The binder covers a stretch of strand and the adjoining loop on a DUF4139 domain-containing protein from Candidatus Hydrogenedentes bacterium ADurb.Bin179. This surface offers acidic side chains, small hydrophobic patches and exposed backbone. All structures and binding effects described here are predictions from modelled interfaces, not measurements.

Target sequence: MRLTLGKAFDVVGDRTQDDYKALGPNSHESAFTIVVRNRKDTAIKVDVVEPMPGDWTVLEESSPHVKKDARTAIFTLDVPADGEVKLSYRVRVKS

Starting binder, a nanobody numbered sequentially along its chain: EVQLVESGGGVVQPGGSLRLSCVASRITISNYDFAWYRQTPGNQRDWLATILTDGETYYADSVKGRFTVSRDNAKNTVYLQMNSLRPEDTALYYCRDRYHGYWGQGTLVTVSS

The predicted pose of the binder on its target:
């Protein structure tokens, strides 16, 4: 659920759902891509805070996550000056 | 406290193979998902492979077909079999349980002629 709050200055996030697969009445997989762009002239560290309902497991990821709590994963990205980083992940959720 | 100790790294020629080991203590590996990551200097750690408690495995595209993650519950050990190694696979390799999220010291793999 972490949203980069729009365009406060020079840091912009763009979140896209790439895929959804129903696996059963209480189970699904979802895939997301989050592009973080840094227009500042210095490198920054950005925490992408993602909401995770139910019993979740990250299956694939471009960068490691940390389980903050039962409903939250955090991906920390180093974004170079005037650059961008793409985060992608696939998660399985059971309710 | 949980400890994960990686080993099996070394120097190998391109096209070679290595098997990395991750020995766990104070955790029963059959109860948790595990993943392998690697890191080169100045870069973020990259995810490589995941093994779930039910034995399902997932791989990053960069290693799919060359690397295989597995576990031996009797030895409380997770493995990464690395085949067809390339110079770009040179990195420090880490295993990580998905519950606790601690990072060990890693094991170094160098692929060079």
């Amino acid at each position: 659920m972490r949203l980069t709050l729009g365009k406060a200055f020079d840091v912009v996030g763009d979140r896209t759902q790439d895929d959804y697969k129903a696996l059963g009445p209480n189970s699904h997989e979802s895939a997301f891509t989050i592009v973080v762009r840094n227009r500042k002239d210095t490198a920054i560290k950005v925490d992408v805070v993602e909401p995770m309902p139910g019993d979740w497991t990250v299956l694939e990821e471009s960068s490691p996550h940390v389980k903050k709590d039962a409903r939250t994963a955090i991906f920390t990205l180093d974004v170079p000056a005037d650059g961008e980083v793409k985060l992608s992940y696939r998660v399985r959720v059971k309710s | 406290e949980v400890q994960l100790v990686e080993s099996g790294g070394g120097v190998v020629q391109p096209g070679g193979s290595l098997r990395l080991s991750c020995v766990a203590s104070r955790i029963t590996i059959s109860n948790y998902d595990f993943a392998w990551y690697r890191q080169t200097p100045g870069n973020q750690r990259d995810w490589l492979a995941t093994i779930l408690t039910d034995g399902e495995t997932y791989y990053a595209d960069s290693v799919k077909g060359r690397f295989t993650v597995s576990r031996d519950n009797a030895k409380n050990t997770v493995y990464l079999q690395m085949n067809s190694l390339r110079p770009e696979d040179t990195a420090l390799y880490y295993c990580r349980d998905r519950y606790h999220g601690y990072w060990g010291q890693g094991t170094l793999v160098t692929v060079s002629s």

The binder's CDR2 meets the target's strand: Thr50 hydrogen-bonds to the Leu59 backbone, Leu52 and Tyr58 lie against Leu59, and Glu56 and Tyr58 engage Arg92. From CDR3, Arg96 and Arg98 reach the target's backbone, while framework residues cover Glu60, Glu61, Pro64 and the strand from Thr76 to Asp78. Each mutant changes the binder and is compared with the template, the best design so far.

Applied to the starting design, p.Tyr99Pro with p.Gly101Asn is predicted to favor binding. In CDR3, Asn101 rests against target Val66, where glycine made no steady contact. Neither residue at 99 holds onto the target, though proline may stiffen the loop. Either change could be responsible, and both enter the template.

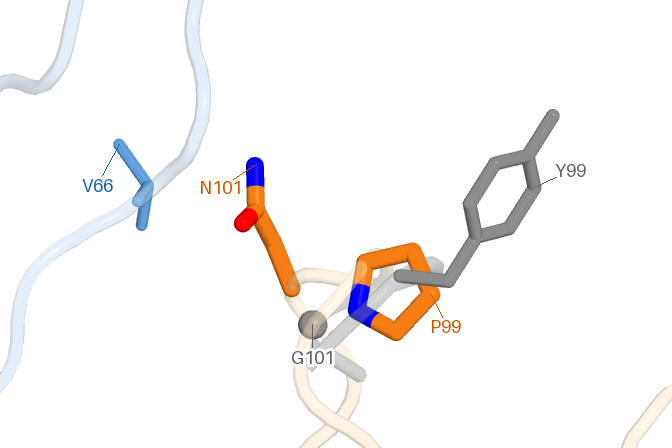
Changes p.Gly101Asn and p.Tyr99Pro near Val66, with old side chains gray, new ones orange and target residues blue. Throughout, dashed lines are the polar contacts of just the one model drawn; only those that persist from model to model count as bonds in the text.

Under p.Tyr58Ile and p.Arg96Asn, the modelled interface becomes much weaker, and no reliable pose emerges. Tyr58 covered target Leu59 and Glu60 and hydrogen-bonded to Arg92, while Arg96 bonded to the His65 backbone. Isoleucine lacks the flat ring and asparagine the reach, so both contact points may suffer. The template stays.

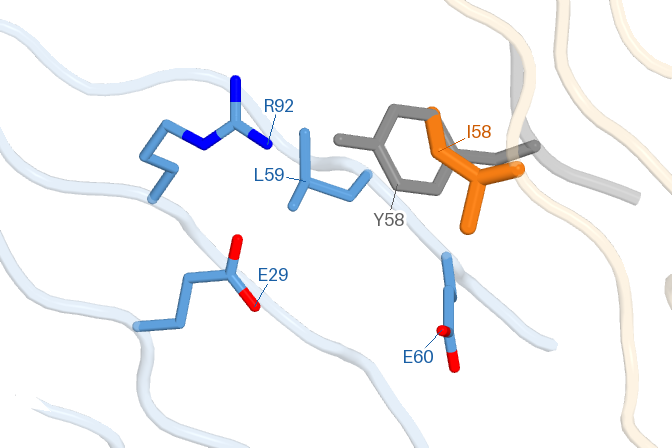
Change p.Tyr58Ile beside target Leu59, Glu60 and Arg92.

Incorporating p.Glu56Tyr and p.Arg96Leu is expected to reduce affinity sharply. The binder finds no convincing placement. Tyrosine lacks the charge that paired Glu56 with target Arg92, and the leucine side chain cannot donate a hydrogen bond to His65.

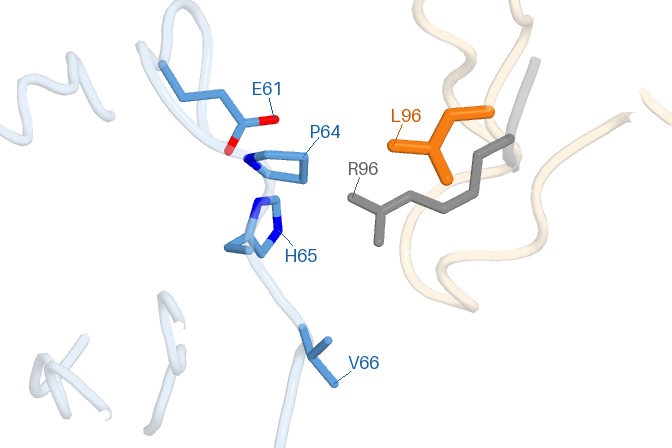
Change p.Arg96Leu near target Glu61, Pro64 and His65.

Per the model, binding after p.Glu56Tyr with p.Arg96Ser moves far downward, again without a dependable pose. Serine can hydrogen-bond but is probably too short to reach target His65. Because this mutant also gives up the salt bridge to Arg92, the two effects cannot be separated.

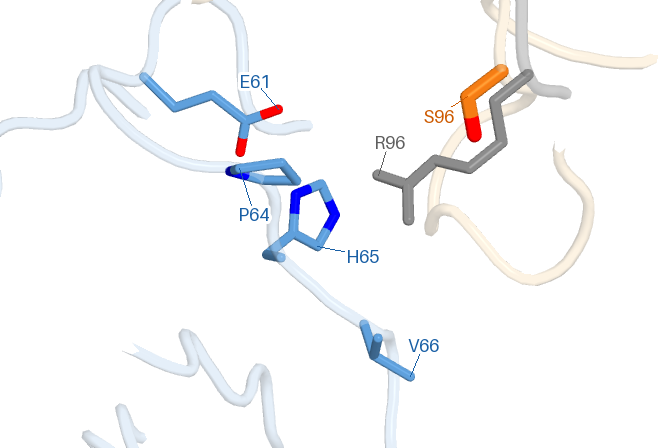
Change p.Arg96Ser near target Pro64, His65 and Val66.

With p.Thr50Glu and p.Tyr58Phe, predicted affinity decreases greatly, and the docking is uncertain. In this template Thr50 only grazes target Leu59. Glutamate would bring a longer, negative side chain toward a strand that already carries Glu60 and Glu61, a plausible source of repulsion. Phenylalanine keeps the ring at 58 but loses the hydroxyl that bonded to Arg92.

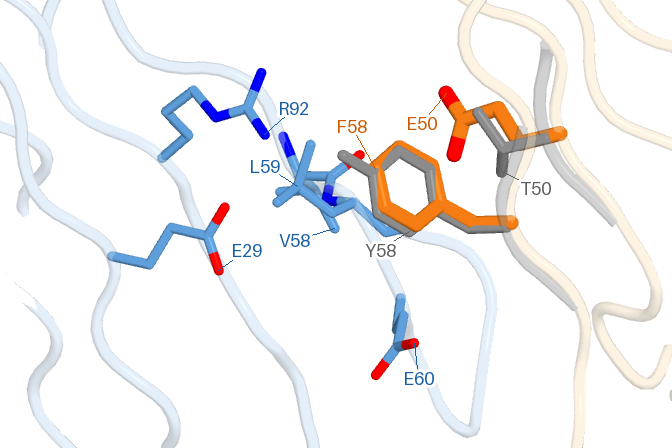
Changes p.Thr50Glu and p.Tyr58Phe, laid onto the template's pose beside target Leu59, Glu60 and Arg92.

Taken as a pair, p.Glu56Gly and p.Arg96Lys appear in the model to disfavor binding strongly. No trustworthy complex forms. Glycine removes the partner of target Arg92. Lysine retains the positive charge at 96, but its single amino group may not reproduce arginine's bond to the His65 backbone.

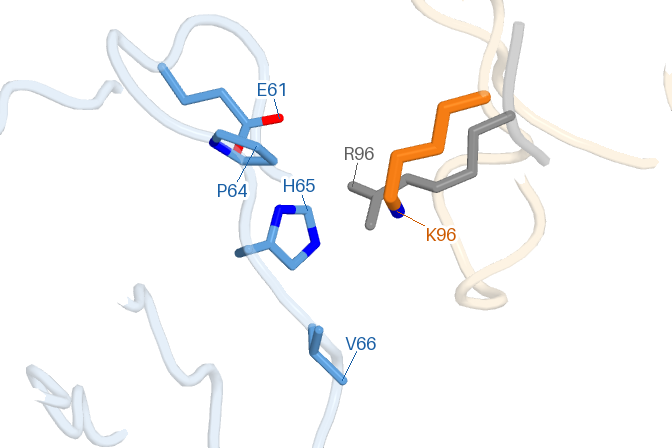
Change p.Arg96Lys near target Glu61, Pro64 and His65.

Applied to the template, p.Tyr58Leu with p.Arg98Lys is predicted to disfavor binding heavily, leaving the pose unresolved. Arg98 bonded to the target's Val58 backbone while forming a salt bridge with Glu61. Its forked guanidinium group suits this double role, which lysine may struggle to fill. Leucine meanwhile removes the ring lying over Leu59 and Glu60.

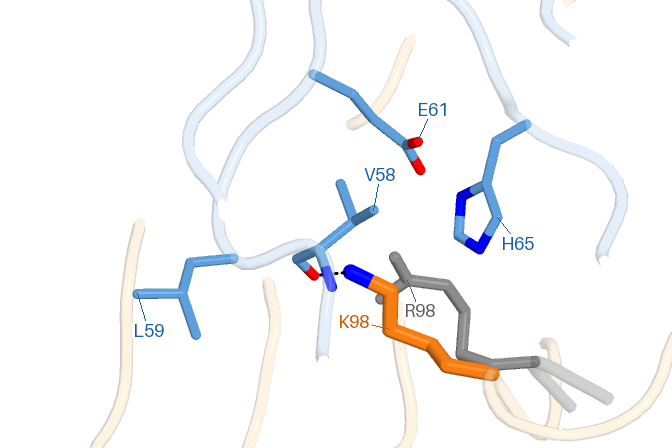
Change p.Arg98Lys beside target Val58, Leu59 and Glu61.

Under p.Tyr58Ser and p.Arg96Thr, the computed interface becomes far weaker and has no settled arrangement. Both replacements are small and polar. They probably leave gaps where tyrosine covered target Leu59 and Glu60 and arginine extended to His65.

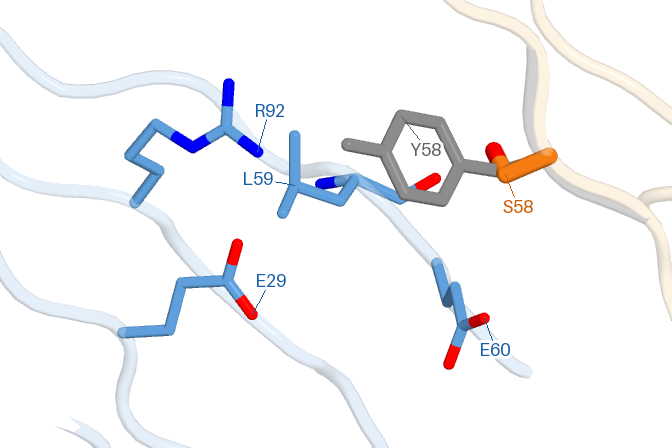
Change p.Tyr58Ser, laid onto the template's pose near target Leu59, Glu60 and Arg92.

Incorporating p.Thr50Ile and p.Tyr58Thr is expected to lower affinity steeply, with no credible pose. Isoleucine puts nonpolar bulk where Thr50 lightly met target Leu59, and threonine offers little of the tyrosine's broad surface. Together they may spoil the fit of CDR2 against the strand.

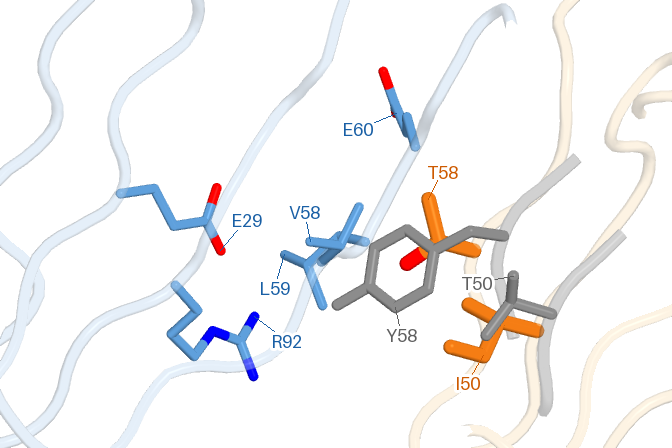
Changes p.Thr50Ile and p.Tyr58Thr near target Leu59, Glu60 and Arg92.

Per the model, binding after p.Tyr58Phe with p.His100Asp moves upward. Phe58 still lies on target Leu59 and Glu60, although the hydrogen bond to Arg92 is gone. Neither histidine nor aspartate at 100 makes steady contact, but neighboring Pro99 now leans on target Lys67. The contacts do not establish which change brings the gain. The hydroxyl at 58 is evidently dispensable here, which casts suspicion on p.Thr50Glu in the earlier pairing. Both p.Tyr58Phe and p.His100Asp join the template.

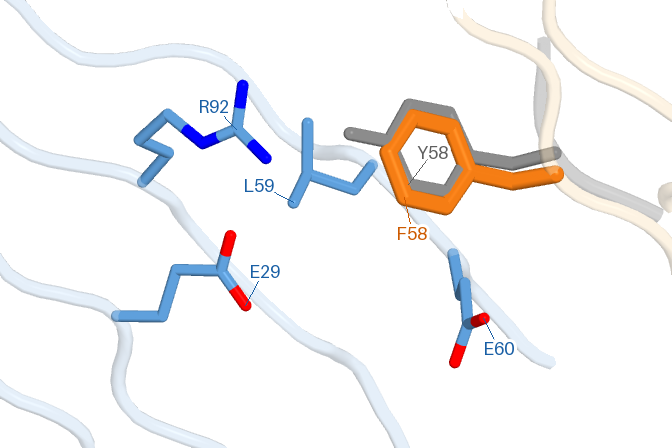
Change p.Tyr58Phe beside target Leu59, Glu60 and Arg92.

In the event of p.Asp33Asn and p.Leu52Tyr, predicted affinity falls markedly, and the binder lacks a reliable position. Asp33, in CDR1, only brushed target Thr57, whereas Leu52 made a hydrophobic contact with Leu59. A larger tyrosine may crowd that spot, though the lost charge at 33 could also matter.

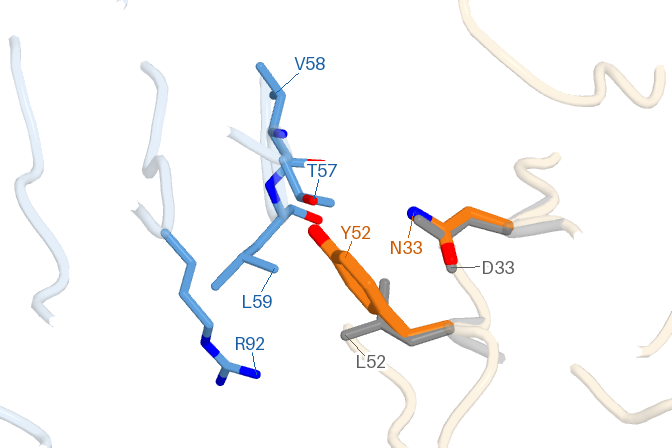
Changes p.Asp33Asn and p.Leu52Tyr, laid onto the template's pose near target Thr57 and Leu59.

Taken together, p.Arg96His and p.Asn101Tyr appear to disfavor binding in the model. Tyr101 extends beyond asparagine's contact with target Val66, lying along His65, Val66 and Lys67 and hydrogen-bonding to His65. Binder Tyr37 also gains packing against Glu61. However, His96 scarcely reaches His65, and binder Gln44 loses its packing on Leu77 and Asp78 and its bond to the Asp78 backbone. The added contacts seem not to repay these losses, and the template stays.

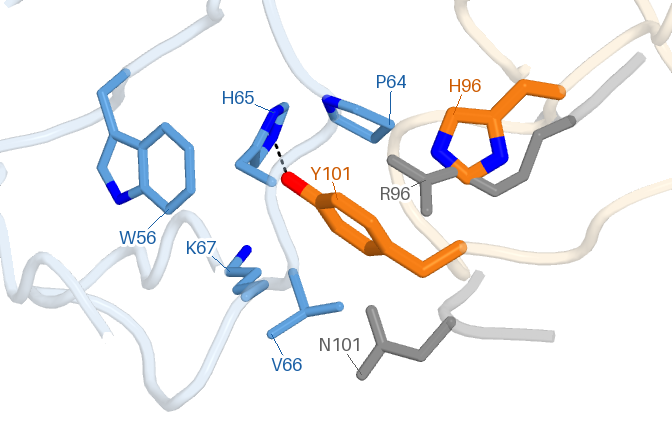
Changes p.Arg96His and p.Asn101Tyr beside target His65, Val66 and Lys67.

Applied to the template, p.Phe58Leu with p.Arg96Phe is predicted to disfavor binding severely. No pose is well supported. Leucine is hydrophobic but may cover target Leu59 and Glu60 less fully than a ring, and the phenylalanine side chain cannot bond to the His65 backbone.

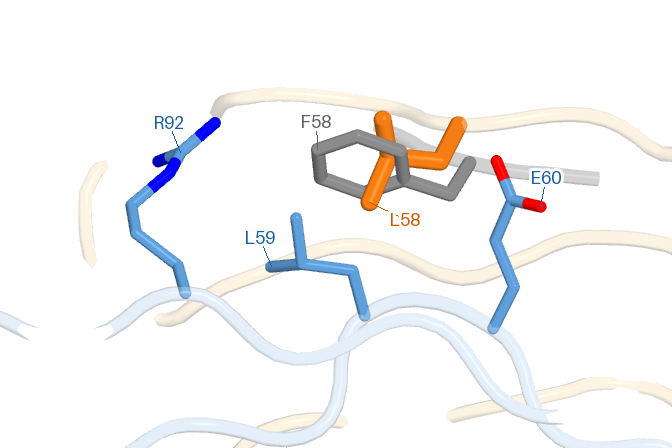
Change p.Phe58Leu near target Leu59, Glu60 and Arg92.

Under p.Phe58Gly and p.Pro99Trp, the modelled interface becomes much weaker, and the binder docks differently. Gly58 leaves target Leu59 and Glu60 and just grazes Phe9. Trp99 abandons proline's contact with Lys67 for Val12, Gly13, Ile34, Val36, Val46 and Val48, forming a backbone-to-backbone hydrogen bond with Arg15. Extensive packing around one large residue apparently does not replace the original interface.

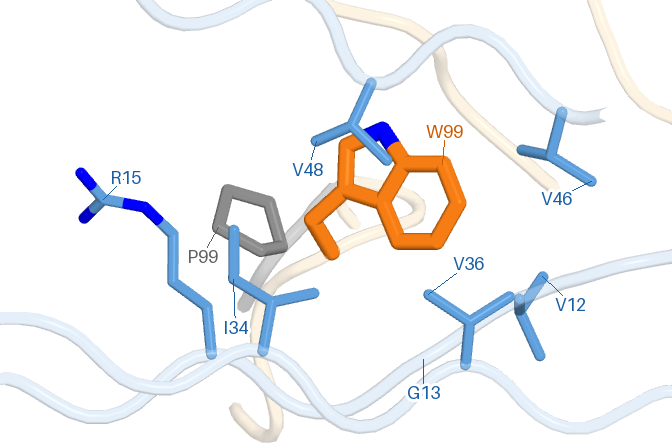
Change p.Pro99Trp among target Val12, Arg15, Ile34, Val36 and Val48, with the template laid onto the mutant's pose.

Incorporating p.Thr50Lys and p.Glu56Gln is expected to cut affinity greatly, and no dependable complex results. In this template Thr50 hydrogen-bonds to the target's Leu59 backbone, a close approach that lysine is probably too long to make. Glutamine preserves the size of Glu56 but cannot form its salt bridge with Arg92.

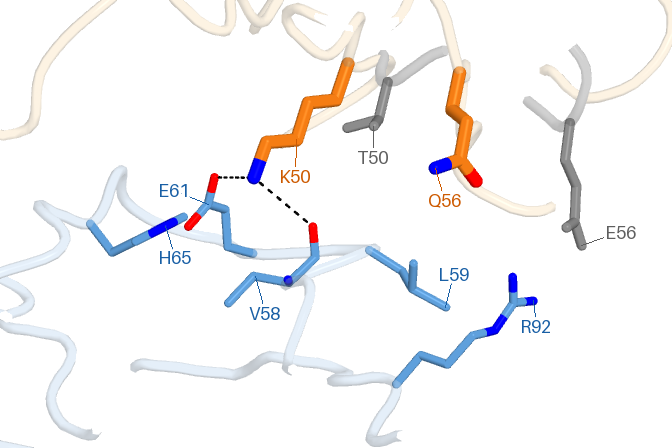
Changes p.Thr50Lys and p.Glu56Gln near target Leu59, Glu61 and Arg92.

Per the model, binding after p.Glu56Asp with p.Arg96Phe moves far downward. Asp56 keeps the salt bridge with target Arg92, but Phe96 makes only a glancing contact with His65. Binder Gln44 again loses its hold on Leu77 and Asp78. The recurrence suggests that Arg96 helps seat the whole nanobody, although neither mutant changes it alone.

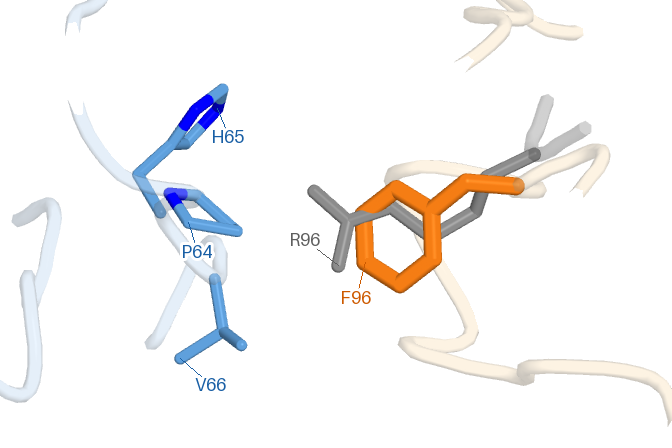
Change p.Arg96Phe beside target Pro64, His65 and Val66.

The best design overall carries p.Tyr58Phe, p.Tyr99Pro, p.His100Asp and p.Gly101Asn. It is predicted to bind better than the starting nanobody, with moderate confidence in its interface.

Final binder sequence: EVQLVESGGGVVQPGGSLRLSCVASRITISNYDFAWYRQTPGNQRDWLATILTDGETFYADSVKGRFTVSRDNAKNTVYLQMNSLRPEDTALYYCRDRPDNYWGQGTLVTVSS

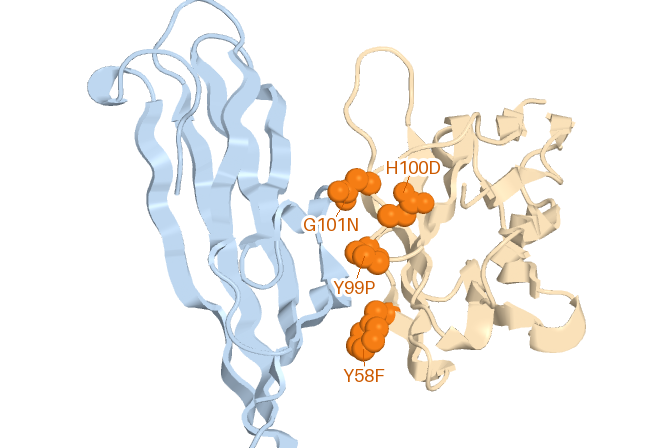
The final complex, with the target pale blue, the binder pale orange and side chains that differ from the start shown as orange spheres.

For this target, the predictions favor an aromatic ring at binder position 58 over Leu59 and Glu60, with no hydroxyl required. Around it they favor a small threonine at 50 for the Leu59 backbone, leucine at 52 for the Leu59 side chain, and an acid at 56 facing Arg92. In CDR3, they favor arginine at 96 for the His65 backbone and at 98 for Glu61 and the Val58 backbone, with Pro99 and Asn101 resting on target Lys67 and Val66. Binder Asp100 accompanies a gain but has no clear contact role. The framework completes the interface, with binder Tyr37, Trp47 and Trp103 against the target's Glu60, Glu61 and Pro64 patch, and Gln44 along Thr76 to Asp78.

Since every mutant pairs changes, these preferences are inferences. The predictions argue against removing the ring at 58, enlarging 50 or 52, neutralizing 56, or replacing either arginine, even with lysine. They also discourage adding bulky aromatics to CDR3 at the expense of the contacts that already position the binder.